Designing a nanobody against a Rap1a domain protein

The target was a Rap1a immunity protein domain-containing protein from Acetobacteraceae. The site lay across helices and neighbouring loops, mixing nonpolar, amide and charged side chains. All structures and binding effects described here were predicted, and none was measured.

Target sequence: MRPRTWGAIVAGLWGASTGAGWTAVTEDQFHLRNLGDLVALCSATQSDPLYTAASNFCHGFAVGVVQTMQQEEAARKSRPLFCLPTPMPSRNEAVASFVSWAQANPGQMSQPAPDGLAAYLSQQYPCAGKR

Starting nanobody: QVQLQESGGGLVQAGGSLRLSCAASGSIARALFAGWYRQAPGKEREFVAAIFYGGGTNYADSVKGRFTISRDNAKNTVYLQMNSLKPEDTAVYYCAVLRRSGGLSLYWGQGTQVTVSS

Structure prediction before any mutation:
């Protein structure tokens, strides 16, 4: 029998990676075409070659949306859409909560990423005491 | 601007049922979410249930399996079916809708009282 060749290893690895029900991060997802792209970036695993980029992008995007919404609310003197708790949950807890919420409703994945994040923040972190 | 009006509250015995309605003065078809919150005397307002764009729902743990949120976009109305009611469910129930109309706005109703006697 000839020694094992690269051909058999490639076939084994290829077969293991197809149709497995999970998806690596892709470069196109950084365009944030919709909420589904944001969820994919936020759920990247440490084994993904793009993990550091995806994780930092996820967190930075969320910070940018929060700050922009708060600036718009202040400029319009409108009521806040959400009230962040004190103390804040950890970064990992907040991301996991967001990802779990988003994945429970596949029908929302086509809407704009900022709108999906705003819906999450508003229902997850309601403001106390006022109507 | 959207105005919300809750109805269907009242007095009911434990184990009973109520159906709350929230009529909106404008379209809710494209709402990012519509939901129900409640506030008992001396307590902070708490989340009860939400229905999101795309039809997904979320429930507080205390009401899962007993409460069902739904909406009728043609009637611009959000519903909360409350079954197996407990005295702990006694509160003022508020409807809320998050909608984009130029910017994002969160609209609140005036509230409807639900009282569950033991």
């Amino acid at each position: 029998m000839r020694p094992r060749t690269w051909g058999a290893i490639v076939a084994g690895l290829w077969g293991a990676s197809t149709g497995a029900g999970w998806t690596a991060v892709t470069e196109d997802q950084f365009h944030l075409r919709n909420l589904g792209d944001l969820v994919a970036l936020c759920s990247a695993t440490q084994s993904d070659p793009l993990y550091t980029a995806a994780s930092n992008f996820c967190h930075g995007f969320a910070v940018g949306v929060v700050q922009t919404m708060q600036q718009e609310e202040a400029a319009r003197k409108s009521r806040p859409l959400f009230c962040l708790p004190t103390p804040m949950p950890s970064r990992n807890e907040a991301v996991a909560s967001f990802v779990s919420w988003a994945q429970a409703n596949p029908g929302q994945m086509s809407q704009p990423a900022p709108d999906g994040l705003a819906a999450y923040l508003s229902q997850q972190y309601p403001c106390a005491g006022k109507r | 601007q959207v105005q919300l009006q809750e109805s269907g509250g009242g007095l009911v015995q434990a184990g009973g049922s109520l159906r709350l309605s929230c009529a909106a003065s404008g379209s809710i078809a494209r709402a990012l979410f519509a939901g129900w919150y409640r506030q008992a005397p001396g307590k902070e307002r708490e989340f009860v249930a939400a229905i999101f764009y795309g039809g997904g729902t979320n429930y507080a743990d205390s009401v899962k399996g007993r409460f069902t949120i739904s909406r009728d976009n043609a009637k611009n109305t959000v519903y909360l079916q409350m079954n197996s009611l407990k005295p702990e469910d006694t509160a003022v129930y508020y409807c809320a809708v998050l909608r984009r109309s130029g910017g994002l706005s969160l609209y609140w109703g005036q509230g409807t009282q639900v009282t569950v006697s033991s």

The starting nanobody served as the running best at the outset. Its CDR1 loop lay against target D115, A119, S122 and Q123, its CDR2 reached target W101, N105, Q111 and Q123, and its CDR3 met target L81, D115 and A119. Its framework touched the target's C-terminal stretch.

1. The first trial made L98Q, R100S and S105T in CDR3. Binder L98 had rested against target L81 and A119, R100 had formed a salt bridge with target D115, and S105 had grazed target L81. The variant ranked far worse than the start and could not be placed reliably. Giving up both a nonpolar contact and a charge pair was the likely cost.

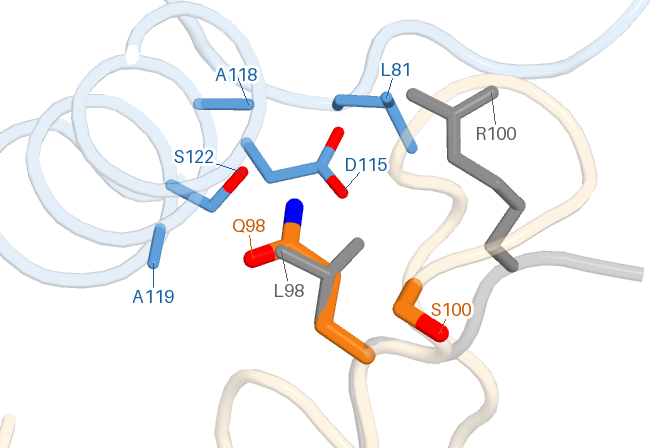
L98Q and R100S overlaid on the earlier pose, with old side chains gray, new ones orange, and target L81, D115 and A119 blue. These views use one predicted model apiece and draw its polar contacts as dashes; the text counts only contacts that most of the models share.

2. CDR2 received F52R, G56S and N58D. The F52 ring had leaned on target W101 and Q123, while the G56 backbone and N58 had hydrogen-bonded to target N105 and Q123, respectively. This design also ranked far worse. No dependable binding arrangement emerged, perhaps because charged groups suited these neutral partners poorly.

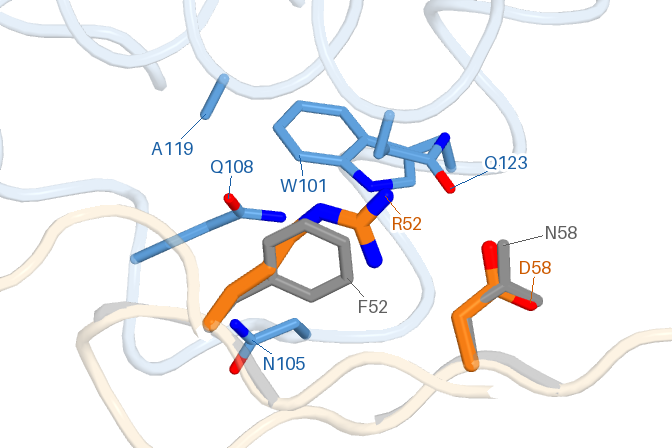
F52R and N58D overlaid on the earlier pose, beside target W101, N105 and Q123.

3. Y53D in CDR2 was combined with L98F and G103L in CDR3. Binder Y53 had touched target Q111 and hydrogen-bonded through its backbone to target N105. L98 had met target L81 and A119, and G103 had no steady partner. The combination ranked far worse, with its position on the target uncertain. A ring at 98 may have been too bulky, or an acid at 53 unwelcome near target D115.

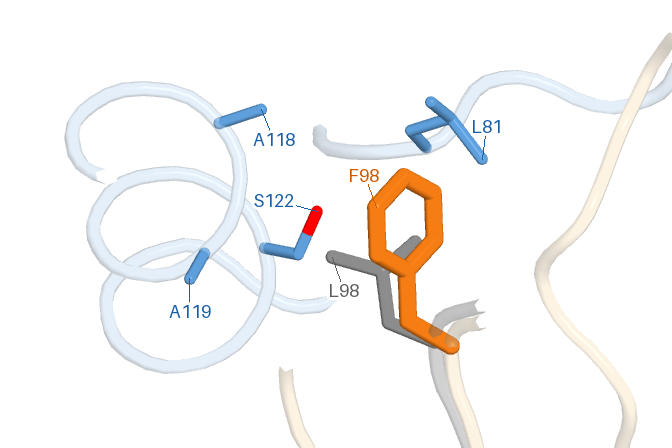
L98F overlaid on the earlier pose, among target L81, A118 and A119.

4. Next came Y53W, G54F and L98R. Binder Y53 had contacted target N105 and Q111, G54 had brushed target N105, G107 and Q108, and L98 had covered target L81 and A119. The result ranked far worse, and the model settled on no clear placement. Crowding in CDR2 or a charge against nonpolar surface could each have contributed.

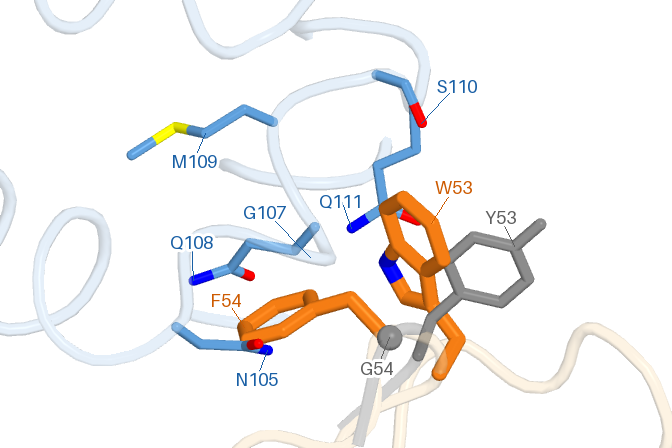
Y53W and G54F overlaid on the earlier pose, near target N105, G107, Q108 and Q111.

5. F33H alone changed the CDR1 ring that had lain against target A119, S122 and Q123. It ranked far worse. The histidine hydrogen-bonded to target S122 but left A119, the nanobody shifted, and framework R45 and Y94 lost contacts with the target's tail. The new polar bond apparently could not replace the fit of a nonpolar ring.

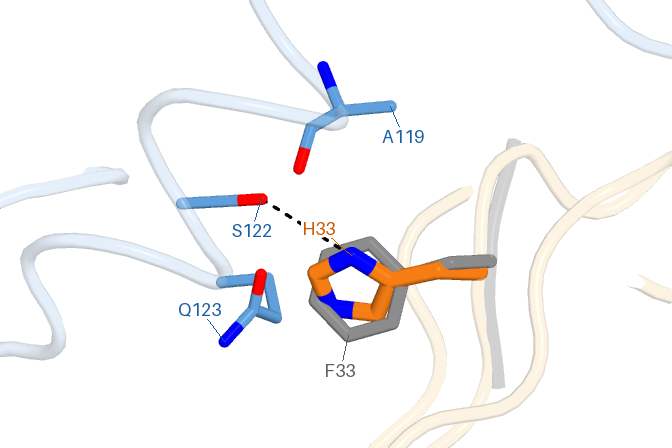
F33H beside target A119, S122 and Q123.

6. R30S, G55A and R100K put one mutation in each CDR. Binder R30 had no steady partner, G55 had skimmed target N105, and R100 had paired with target D115. The variant ranked better and became the running best, carrying all three mutations forward. K100 kept the salt bridge and also lay against D115, while S30 and A55 made no lasting contact. Elsewhere, binder L32 and F52 gained contacts with target Q108 and Y37 bonded to the target Q123 backbone, although R45 and G56 lost hydrogen bonds. A subtle reseating may have helped, but no single mutation could be credited.

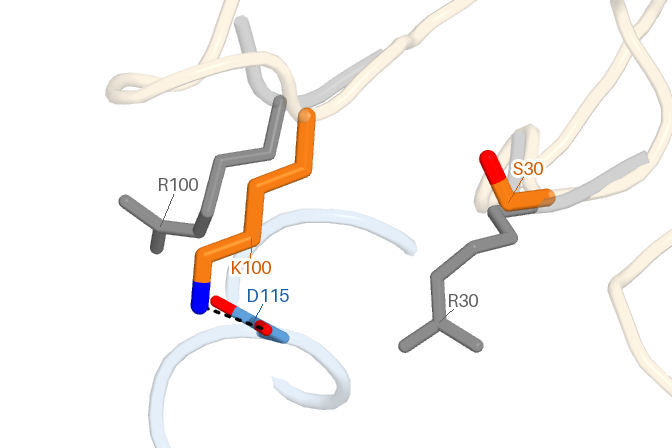
R100K and R30S, shown with target D115.

7. Y53N, G54K and S105M were made on the new running best. Binder Y53 had rested on target Q111, while G54 and S105 had only grazed target G107 and L81, respectively. The design ranked far worse and gave no trustworthy complex. Shortening residue 53 or losing glycine's backbone freedom at 54 may have unsettled CDR2.

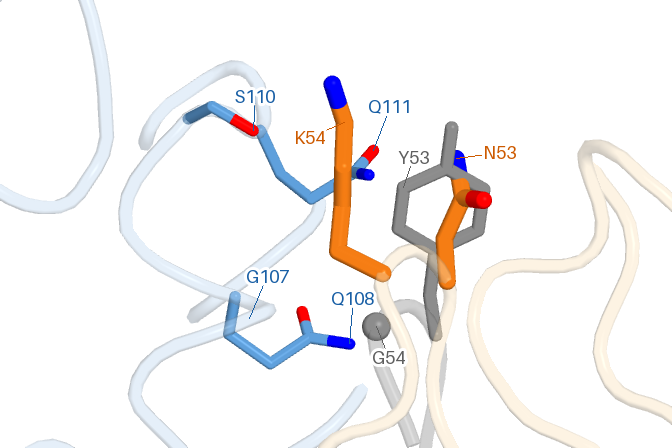
Y53N and G54K near target G107, Q108 and Q111.

8. CDR3 took L98N, K100N and L104I. Both leucines had touched target L81, with L98 also reaching target A119, and K100 had paired with target D115. Far worse was again the ranking, and the binding geometry was unresolved. As in trial 1, a polar residue at 98 came with loss of the charge at 100, suggesting that at least one of those changes was costly.

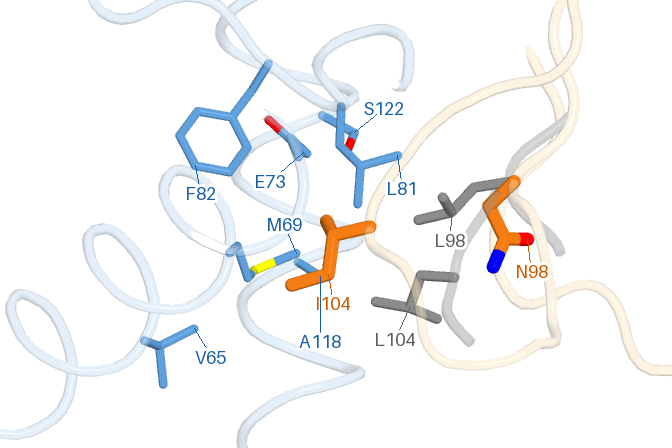
L104I and L98N overlaid on the earlier pose, near target M69, L81 and A118.

9. The single mutation Y53H replaced the ring that had leaned on target Q111. It ranked far worse, leaving no reliable placement. Here position 53 alone was responsible, and a smaller, more polar ring seemed a poor substitute for tyrosine.

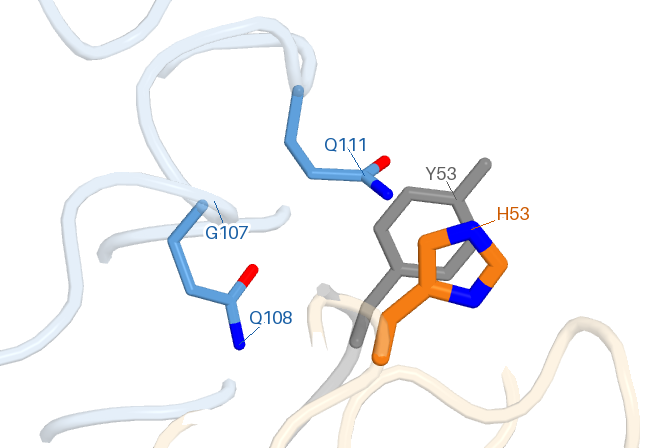
Y53H overlaid on the earlier pose, beside target G107, Q108 and Q111.

10. L104Y changed a CDR3 leucine that had contacted target L81. This variant ranked better and became the running best. The tyrosine kept that contact, extended to target M69, D115 and A118, and hydrogen-bonded to the backbone of P114 and D115 and to the D115 side chain. Binder L98 traded target L81 for A118, and L32 lost its bond to target Q108. Tyrosine probably suited this spot because its ring could cover nonpolar surface while its hydroxyl reached polar groups beyond.

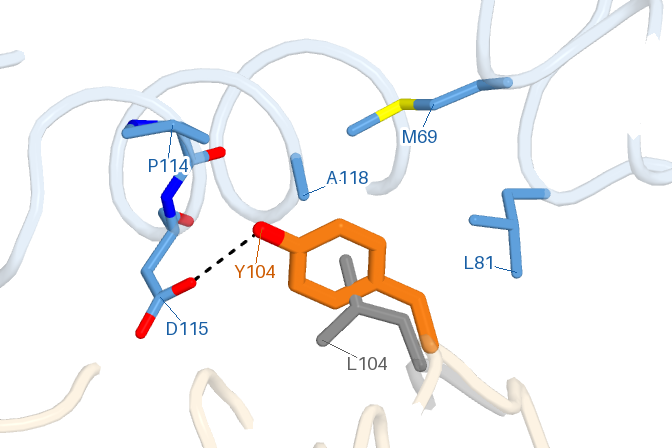
L104Y among target M69, L81, P114, D115 and A118.

11. G56S, K100R and S101L followed. Binder G56 had lightly touched target N105, K100 had paired with target D115, and S101 had no regular contact. Against the running best, the variant ranked worse. R100 kept the salt bridge, S56 merely brushed target G107 and Q108, and L101 found no partner. Binder Y37, Y53 and T57 lost contacts, though N58 gained one with target N105. Those losses, or an exposed leucine, may explain the decline.

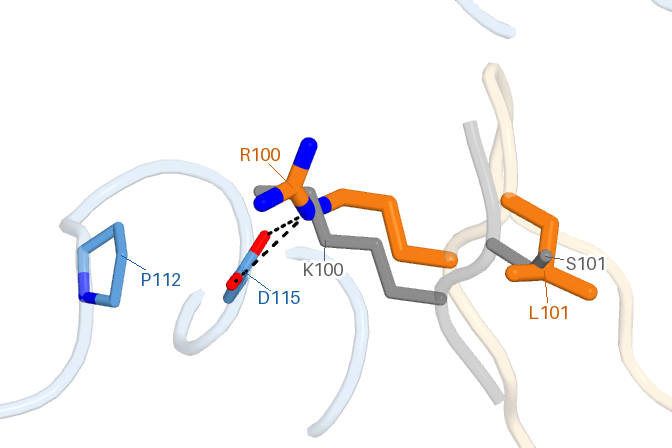
K100R and S101L with target P112 and D115.

12. Y53R was combined with G56S and K100R. Binder Y53 had lain against target Q108 and Q111, G56 had skimmed target N105, and K100 had paired with target D115. The design ranked better and took over as the running best. R53 hydrogen-bonded to target Q111 and joined R100 in salt-bridging D115. S56 bonded to target Q108 and N58 to target N105, while a few CDR1 and framework contacts lapsed. Since the other two mutations had also appeared in trial 11, R53 was the likeliest source of the gain, although the absence of S101L clouded that comparison.

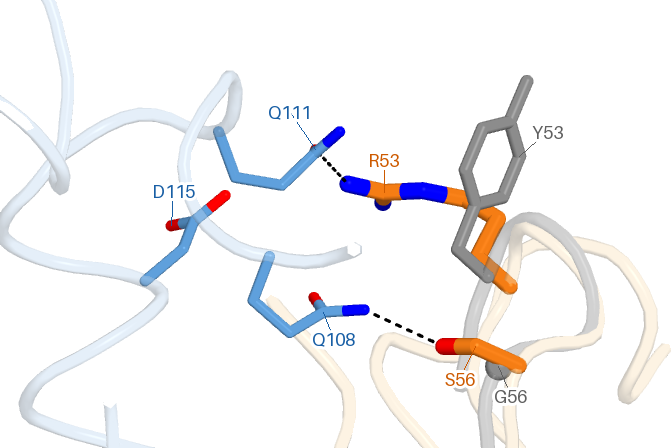
Y53R and G56S with target Q108, Q111 and D115, the old binder overlaid on the new pose.

13. F33L in CDR1 accompanied R100K and G103L in CDR3. Binder F33 had met target A119 and Q123, R100 had paired with target D115, and G103 had just reached target R76. The variant ranked far worse. K100 retained the salt bridge and L103 settled against R76, but L33 lost A119, and S56 and N58 lost their bonds to target Q108 and N105. Lysine at 100 had been tolerated before, so F33L or G103L was the more plausible cause.

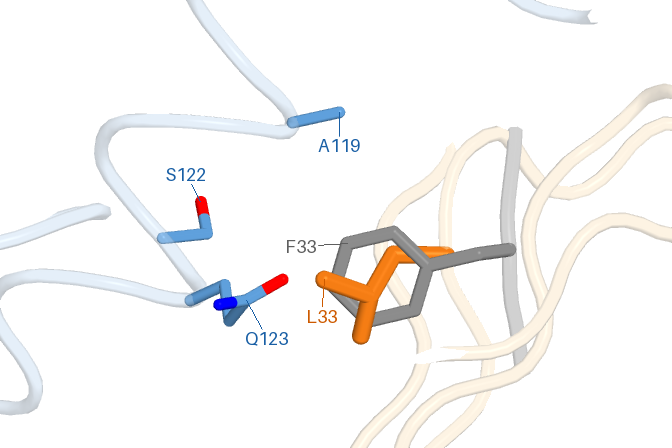
F33L beside target A119, S122 and Q123.

14. R53I alone replaced the arginine that had bonded to target Q111 and D115. It ranked far worse than the running best. Isoleucine still touched Q111, but its side chain could form neither bond, and S56 and N58 again lost their bonds to target Q108 and N105. Despite new contacts elsewhere, the loop appeared to need arginine's reach and charge to hold that arrangement.

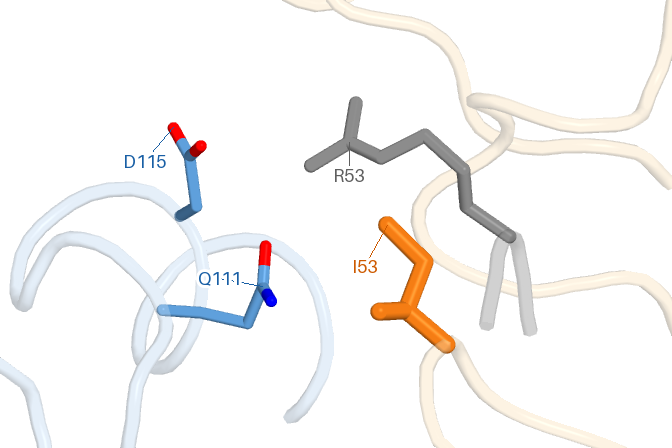
R53I with target Q111 and D115.

15. F52L, R53G and R100K were made together. Binder F52 had rested on target W101 and Q108, R53 had bonded to target Q111 and D115, and R100 had also paired with D115. This combination ranked far worse. L52 kept its neighbours and added target N105, the G53 backbone bonded to target Q108, and K100 kept its salt bridge. Binder F33 lost target Q123, and S56 lost its bond to Q108. Removing R53 was a likely cause, though F52L may have contributed.

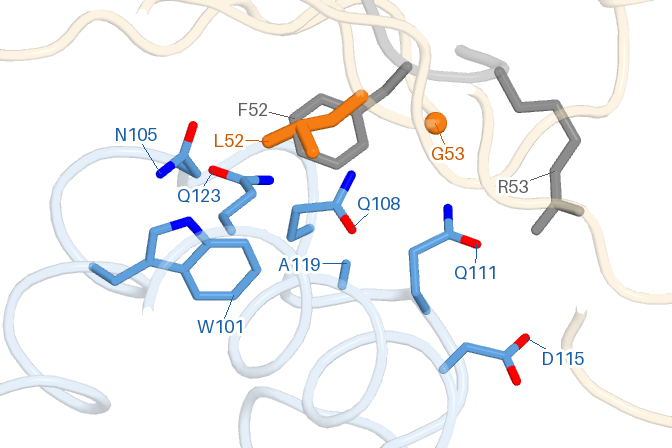
F52L and R53G near target W101, N105, Q108, Q111 and D115.

The best design overall came from trial 12 and carried R30S, Y53R, G55A, G56S and L104Y, with position 100 back to arginine. It ranked far better than the start, and its interface was predicted with confidence.

Final nanobody: QVQLQESGGGLVQAGGSLRLSCAASGSIASALFAGWYRQAPGKEREFVAAIFRGASTNYADSVKGRFTISRDNAKNTVYLQMNSLKPEDTAVYYCAVLRRSGGYSLYWGQGTQVTVSS

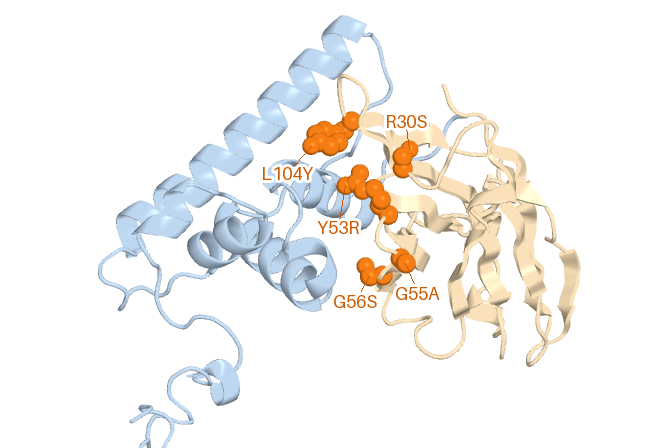
The whole final complex, with the target pale blue, the binder pale orange, and side chains that differ from the start as orange spheres.

The predictions favored a binder organized around target D115. That meant arginine at binder 53, reaching both D115 and target Q111, a positive arginine or lysine at 100, and tyrosine at 104, bonding to D115 while covering target M69, P114 and A118. Around this centre, they favored nonpolar contacts from binder F33 and L98 near target A119 and from F52 against target W101, with neutral polar S56 and N58 facing the target's amides. Histidine at 33 and histidine or isoleucine at 53 were each disfavored on their own. Replacing binder F52, G54 or L98, or removing the charge at 100, also looked best avoided, although those mutations were only tried in combination with others.